# Substitutions in a nanobody against a STAS-like protein

The target is a STAS-like domain-containing protein from Xanthomonadaceae.

Target sequence: MNKTYSIEETDLASRASAAALRNEVEDVLRSGHVVLDFKSVLSVSESYADEFFGVLIEHYSIAWVFGRLQVIGTSPEVVRTIRKAIRYRLELAERRRSRDVVLCEVKDAVRQHVAAFA

Starting nanobody, numbered sequentially rather than by an antibody scheme: EVQLVESGGGLVQPGGSLRLSCAASGVITDYLLTGWFRQAPGKGREFVATHYSTRYGGRTNYADSVKGRFTISRDNAGNSVYLQMNSLRAEDTAVYYCLFFSLEPPEGEEELAYWGQGTQVTVSS

Modelled complex:
Amino acid sequence: MNKTYSIEETDLASRASAAALRNEVEDVLRSGHVVLDFKSVLSVSESYADEFFGVLIEHYSIAWVFGRLQVIGTSPEVVRTIRKAIRYRLELAERRRSRDVVLCEVKDAVRQHVAAFA
Amino acid sequence: EVQLVESGGGLVQPGGSLRLSCAASGVITDYLLTGWFRQAPGKGREFVATHYSTRYGGRTNYADSVKGRFTISRDNAGNSVYLQMNSLRAEDTAVYYCLFFSLEPPEGEEELAYWGQGTQVTVSS
Repeated sequence: MNKTYSIEETDLASRASAAALRNEVEDVLRSGHVVLDFKSVLSVSESYADEFFGVLIEHYSIAWVFGRLQVIGTSPEVVRTIRKAIRYRLELAERRRSRDVVLCEVKDAVRQHVAAFA
Repeated sequence: EVQLVESGGGLVQPGGSLRLSCAASGVITDYLLTGWFRQAPGKGREFVATHYSTRYGGRTNYADSVKGRFTISRDNAGNSVYLQMNSLRAEDTAVYYCLFFSLEPPEGEEELAYWGQGTQVTVSS
């Protein structure tokens, strides 16, 4: 139900290890709460932050993730890297949403034009 | 330091209404998302309502259990968020927490998300 993960590695850089942790944490998040303790973590790569936090918020949403997940013990640099990964994913999602609205409007205009050829 | 203070909770009968307020004590001028979560005894914290800033699409989202009954809003200055709760039911009984998620917090603030202390809402006949 509730679980605390104390991260022992000081430098988090591998997408493979990020994905492994994400999969384990995700199982707990679906039914409970998770605390990630980054007290020993000195650095996080952008790739690690994206694979862990970026993928989670894209799959579920930022509200879903951070309503269940708390990160503690982070340094200012680590926090900045995590925020950058989150921002990047949110900006991509907004660009995709804007493109999809334009495409829907084009399809509607074409549909109306075709219907007029009766 | 950013601190969030919830208010407006209390005891109310089924069918009643309450308006929750959340005020940020620091300056959160460029937030990504604000919203409300709740936690009933013995349960996990659950999503209630969120509002994304206009910079990130401006969308408002609600949990299915509260759609049509609850409305999230904020003031024009952006440091306060509100939850209007109508047609309250016993299952709405919980501690309600506000959330601010900021991507550009004030200098020296290094939290990913800011949570309030909570305000109790009790719906009982």

All structures and effects on binding here are a model's predictions, presumably reasonable but never measured.

## Y31->F

The nanobody's Y31, in CDR1, has no steady contact with the target. Relative to the starting sequence, is Y31->F predicted to be a tighter or a looser binder?

Tighter. F31 has no steady contact either, so the contacts don't explain why removing the hydroxyl helps. This design becomes the parent sequence, the base for further substitutions.

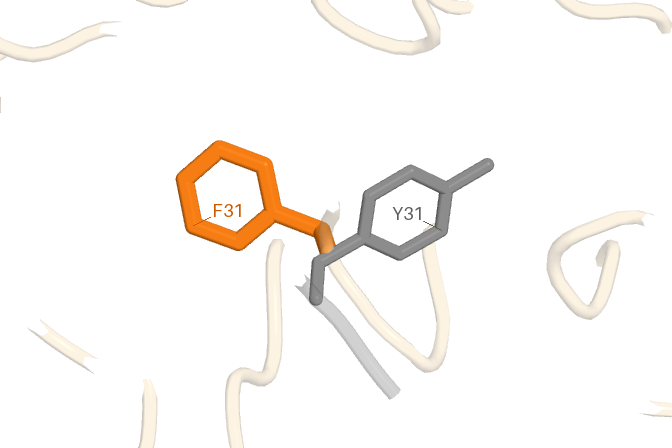
Y31->F, with the old side chain gray and the new one orange; target residues, blue in other close-ups, are too distant to appear. Dashes in these pictures mark polar contacts in a single prediction; the text counts only contacts that most of the models share.

## A113->Q

The nanobody's A113, in CDR3, makes no lasting contact with the target. Would A113->Q be expected to bind less well than the parent sequence?

No, better binding is expected. Q113 hydrogen-bonds to the backbone of target F66 and L69 and rests against Q70, while the nanobody's L112 picks up target V79. Glutamine's amide probably reaches backbone groups that a methyl cannot serve. The substitution is kept.

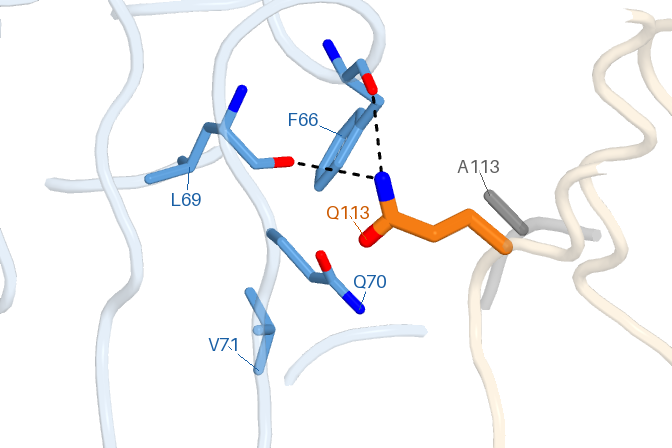
A113->Q beside target F66, L69, Q70 and V71.

## F101->Y/L103->P

In CDR3, F101 lies against target I62 and F66. L103 touches target R83, I86 and R87, with a backbone hydrogen bond to R87. Is predicted binding enhanced by F101->Y/L103->P?

No, it is greatly diminished, and the nanobody can no longer be placed reliably on the target. Tyrosine may push a hydroxyl into a greasy patch, or proline may distort the loop. The parent sequence stays.

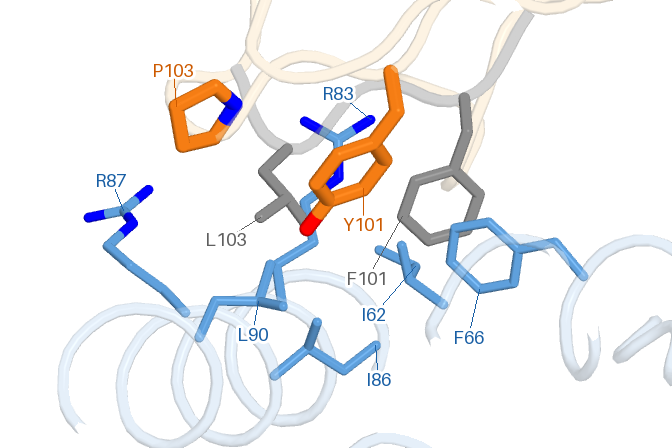
F101->Y/L103->P with target I62, F66, R83, I86, R87 and L90.

## L112->M/Q113->M

CDR3's L112 touches target V71, V79 and R83, and its neighbor Q113 bonds to the target backbone. Should we expect L112->M/Q113->M to bind more tightly or more loosely than the parent sequence?

More loosely. M112 shifts to target F66, R83 and I86, while M113 touches only F66. Losing the amide's hydrogen bonds is a likely cost, though the altered packing at 112 may also matter. Neither is kept.

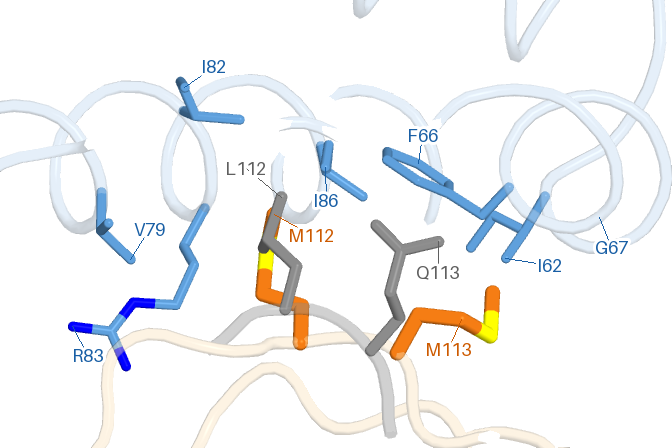
L112->M/Q113->M among target residues including F66, V79, R83 and I86.

## Y52->S

Y52, in CDR2, only grazes target I62. Would Y52->S be expected to bind less well than the parent sequence?

Yes, weaker binding is predicted. S52 has no steady target contact, and the nanobody's framework W115 loses touch with target G67. The ring may help seat the nanobody more than its light contact suggests. Tyrosine stays.

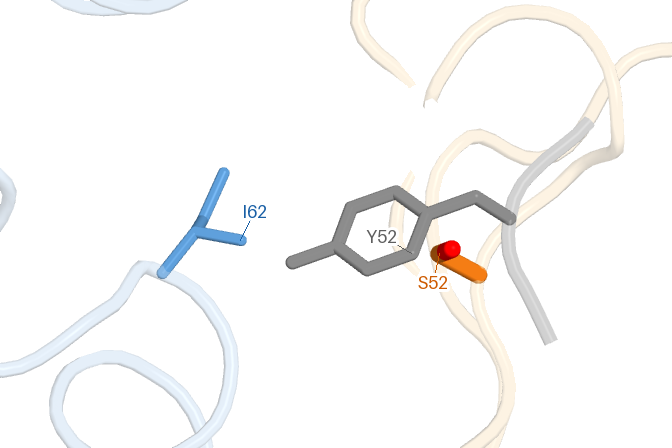
Y52->S next to target I62.

## P105->D/E110->S

In CDR3, P105 leans on target R83 and E110 on target P76. Does P105->D/E110->S enhance modelled binding?

Yes, greatly. D105 forms salt bridges with target R80 and R83. S110 still touches target P76 and adds a backbone hydrogen bond to T74, while the nanobody's E104 gains one to target R83. The pair effectively moves a negative charge toward an arginine-rich helix, a plausible benefit, though neither substitution is tested alone. Both join the parent sequence.

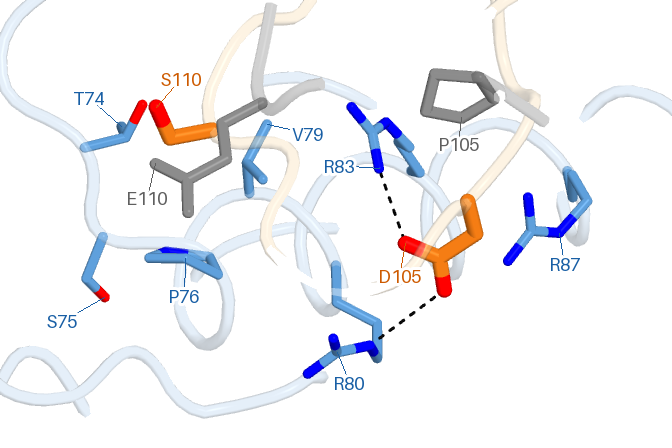
P105->D/E110->S with target residues including T74, P76, R80, R83 and R87.

## L103->V

CDR3's L103 nestles among R83, I86 and R87 on that target helix. Is L103->V predicted to be a tighter or a looser binder than the parent sequence?

Looser. V103 keeps target I86 and R87, including the backbone hydrogen bond, but loses R83. Valine is probably too short to span the site, and new contacts elsewhere with target I86 and L90 do not compensate. Leucine stays.

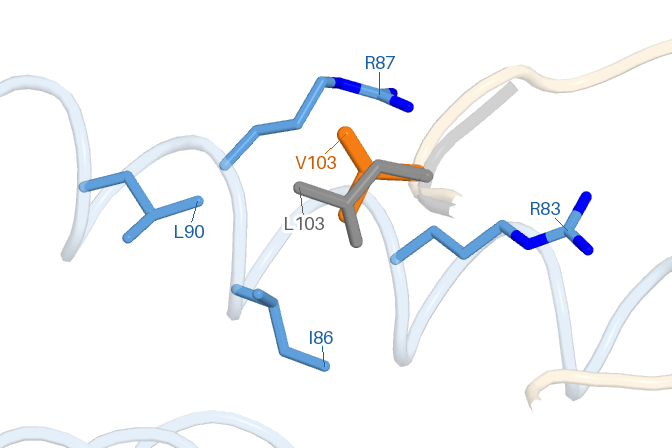
L103->V against target R83, I86, R87 and L90.

## L33->Y/Y52->G

CDR1's L33 touches target I62 and A63, and in the current parent sequence CDR2's Y52 hydrogen-bonds to the backbone of target A63. Is L33->Y/Y52->G predicted to bind less well?

Yes, much weaker binding is expected. Y33 touches the same residues as leucine did, but G52 holds on to nothing. The lost ring and hydrogen bond are plausible causes, although extra bulk at 33 could contribute. Both are dropped.

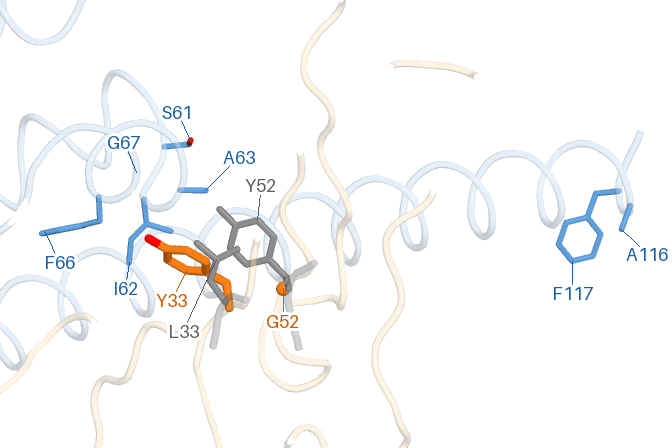
L33->Y/Y52->G near target residues including S61, I62, A63, F66 and G67.

## D105->P/Q113->A

In CDR3, D105 pairs with target R80 and R83, while Q113 now bonds to the backbone of target F66, L69 and V71. Is predicted binding enhanced by D105->P/Q113->A, which restores the starting residues?

No, it is sharply diminished. P105 touches target R83 without a salt bridge, and A113 merely brushes target F66. The earlier gain from A113->Q suggests that glutamine accounts for some of the drop, and the missing charge probably adds to it. The parent sequence is unchanged.

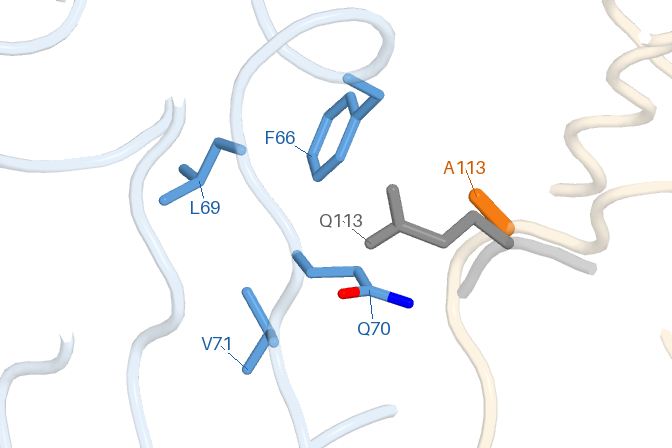
The Q113->A half of the pair, with target F66, L69, Q70 and V71.

## L99->M/S110->L

CDR3's L99 lightly brushes target F66 and G67, while S110 touches target P76 and makes a backbone hydrogen bond to T74. Is L99->M/S110->L modelled as a tighter or a looser binder than the parent sequence?

Much looser. M99 only grazes target F66, and L110 gives up target T74 and P76 for a backbone hydrogen bond to R83. Several other CDR3 contacts shift, suggesting that one or both substitutions reseat the loop. Neither is carried forward.

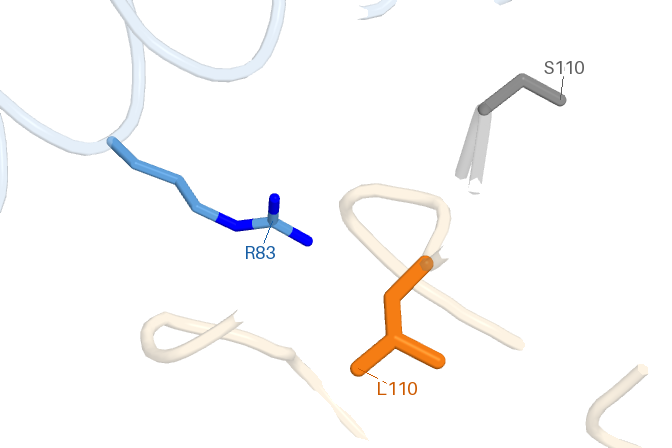
S110->L near target R83, with the parent nanobody laid onto the new pose.

## F101->W/L103->I

CDR3's F101 covers target I62 and F66, and L103 lies along target R83, I86 and R87. Would weaker binding be expected from F101->W/L103->I?

Yes, far weaker binding is predicted. W101 adds target I86, but I103 retains only the backbone hydrogen bond to target R87, and the nanobody's D105 loses its salt bridge to target R83. A larger ring and a differently branched neighbor may fit poorly, even though both remain hydrophobic. The parent sequence stands.

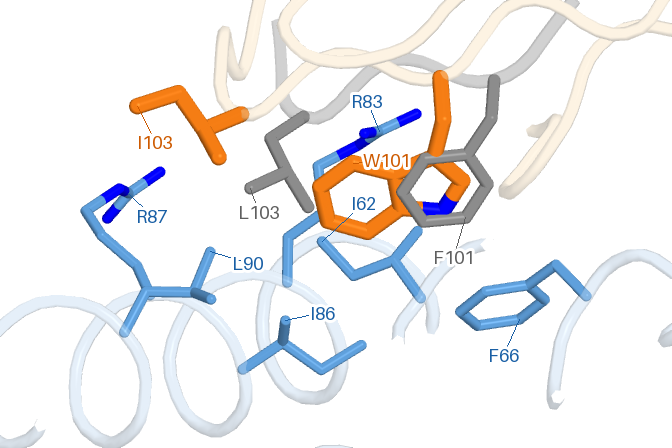
F101->W/L103->I with target I62, F66, R83, I86, R87 and L90.

## L32->I/L112->K

CDR1's L32 touches target I62, and CDR3's L112 sits among target F66, V71, V79 and I82. Does L32->I/L112->K enhance computed binding?

No, it falls steeply, and no dependable arrangement of the complex emerges. A charged lysine among hydrophobic residues is the likelier problem on chemical grounds, but its effect cannot be separated from that of the isoleucine. Both leucines stay.

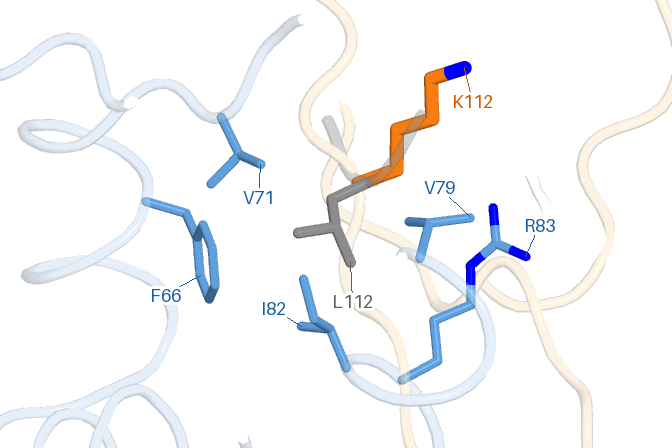
L112->K laid onto the parent's pose, with target F66, V71, V79, I82 and R83.

## Y52->L

CDR2's Y52 offers its hydroxyl to the backbone of target A63. Relative to the parent sequence, is Y52->L expected to bind more tightly or more loosely?

More loosely. L52 makes no steady contact, and the nanobody's framework R45 loses its backbone hydrogen bond to target H33. Since serine also falls short, this position seems to want tyrosine's combination of reach, ring and polar tip. Y52 is retained.

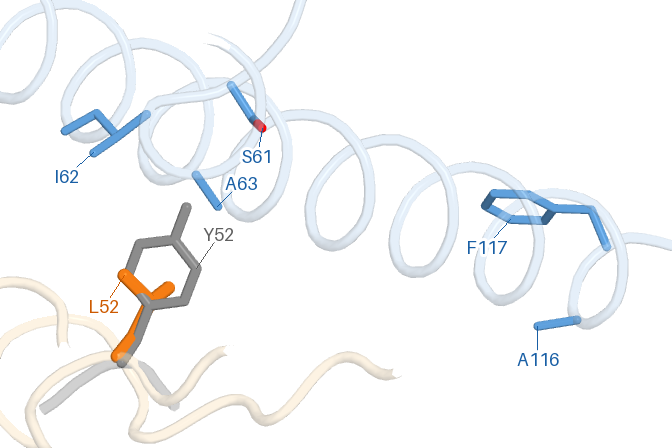
Y52->L with target S61, I62, A63, A116 and F117.

## F101->L/Q113->L

In CDR3, F101 contacts target I62 and F66, and Q113 bonds to the backbone of target F66, L69 and V71. Is F101->L/Q113->L predicted to bind less well than the parent sequence?

Yes, much weaker binding is expected. L101 keeps only target I62, and L113 touches target F66 but has no amide to bond with. These losses probably outweigh a new salt bridge between the nanobody's R59 and target E94. Both substitutions are discarded.

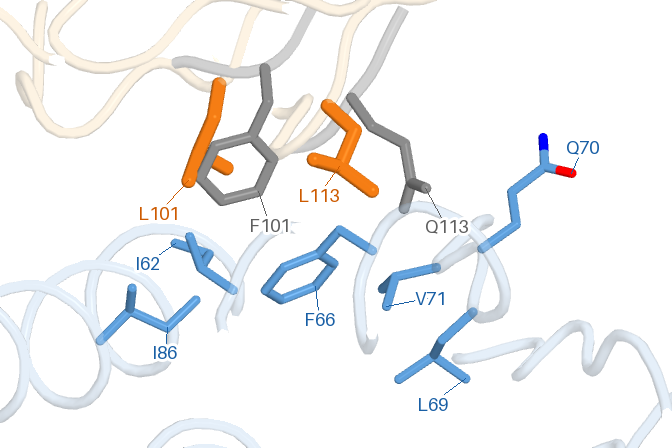
F101->L/Q113->L with target I62, F66, L69, Q70, V71 and I86.

## D105->W/Y114->Q

CDR3's D105 forms salt bridges with target R80 and R83, whereas Y114, in the same loop, has no steady partner. Is predicted binding enhanced by D105->W/Y114->Q?

No, it is greatly diminished. Neither new residue holds a target contact. Leaving the arginines without the aspartate is the most visible explanation, though Y114 might also support the loop's shape. The parent sequence stays.

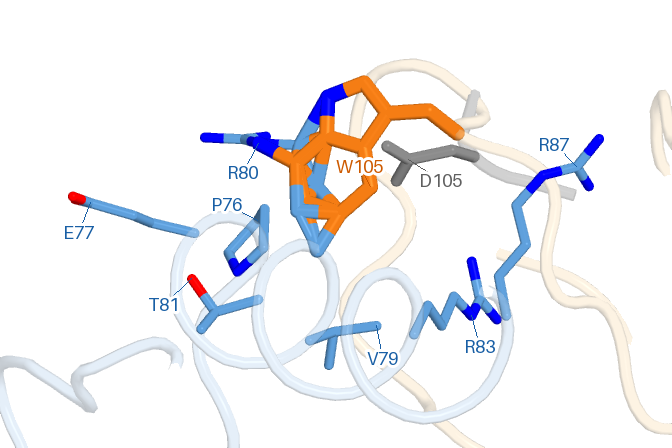
D105->W near target residues including P76, R80, R83 and R87.

## R59->E/P106->V

CDR2's R59 has no steady target contact, and CDR3's P106 just skims target R83. Is R59->E/P106->V predicted to be a tighter or a looser binder than the parent sequence?

Tighter. E59 still has no steady contact and V106 still skims target R83, while the nanobody's D105 trades its salt bridge with target R80 for one with R87. R59 approaches target R97 in several earlier designs, so reversing its charge may ease repulsion, or removing proline may relax CDR3. The contacts don't settle it. Both substitutions are kept.

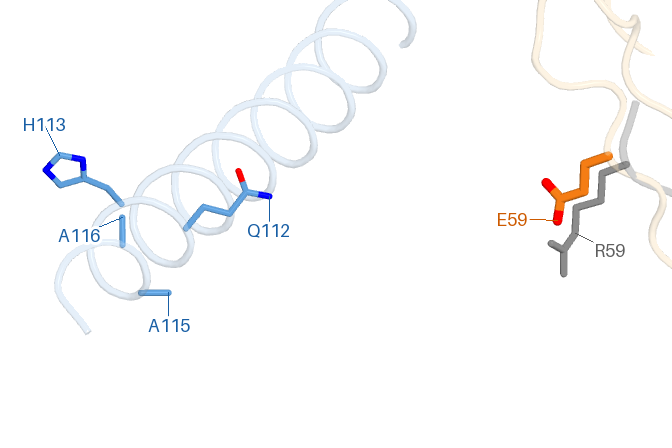
R59->E with the target's Q112, H113, A115 and A116.

## L103->F

CDR3's L103 still contacts target R83, I86 and R87, with a backbone hydrogen bond to R87. Would L103->F be expected to bind less well than the parent sequence?

Yes, far weaker binding is predicted. F103 touches the same residues but loses the hydrogen bond. The nanobody's L32 and F101 also let go of target I62, and its Y52 no longer bonds to target A63. The ring may be bulky enough to lever other contacts apart. Leucine stays.

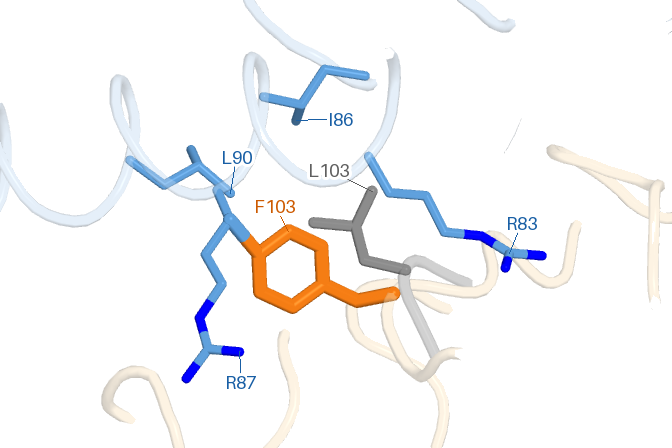
L103->F against target R83, I86, R87 and L90.

## L112->V

CDR3's L112 now rests against target F66, V71 and V79. Does L112->V enhance modelled binding?

No, it is diminished. V112 keeps target F66 and V71 but swaps V79 for I82, and hydrogen bonds from the nanobody's Y52 and E109 disappear. The shorter side chain probably fills this hydrophobic site less well. The substitution is not kept.

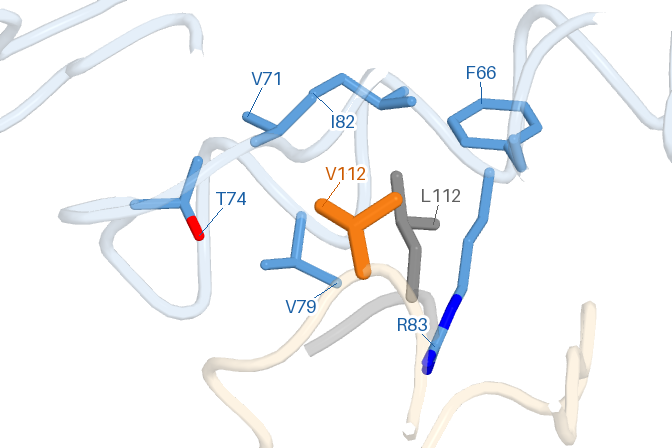
L112->V among target F66, V71, T74, V79, I82 and R83.

## What this target wants from a binder

The best design carries Y31->F/R59->E/P105->D/P106->V/E110->S/A113->Q. It is predicted to bind far better than the starting nanobody, with a confidently modelled interface.

Final sequence: EVQLVESGGGLVQPGGSLRLSCAASGVITDFLLTGWFRQAPGKGREFVATHYSTRYGGETNYADSVKGRFTISRDNAGNSVYLQMNSLRAEDTAVYYCLFFSLEDVEGESELQYWGQGTQVTVSS

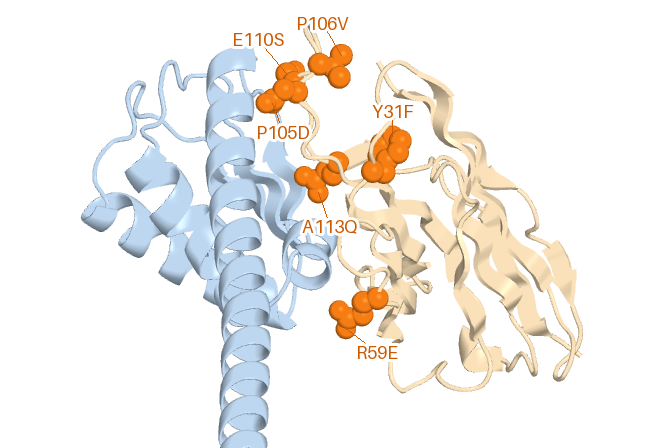
The final complex, with the target pale blue, the nanobody pale orange and the substituted side chains as orange spheres.

The predictions favor a closely fitted hydrophobic core in CDR3: phenylalanine at 101 against target I62 and F66, leucine at 103 along target R83, I86 and R87, and leucine at 112 against target F66, V71 and V79. Shape appears to matter, since valine loses ground at either leucine and phenylalanine loses far more at 103.

Around that core, they favor polar side chains that reach the target's backbone: glutamine at 113 for target F66, L69 and V71, and tyrosine at 52 for target A63. They also favor aspartate at 105, facing the target's arginines, together with a small serine at 110. F31 and the E59/V106 pair are predicted to help the nanobody for less clear reasons.

The predictions argue against resizing those leucines, removing Y52's ring or giving up Q113's amide. On the evidence of paired substitutions only, they also discourage replacing the nanobody's F101 or D105, or placing proline at 103, leucine at 110 or lysine at 112.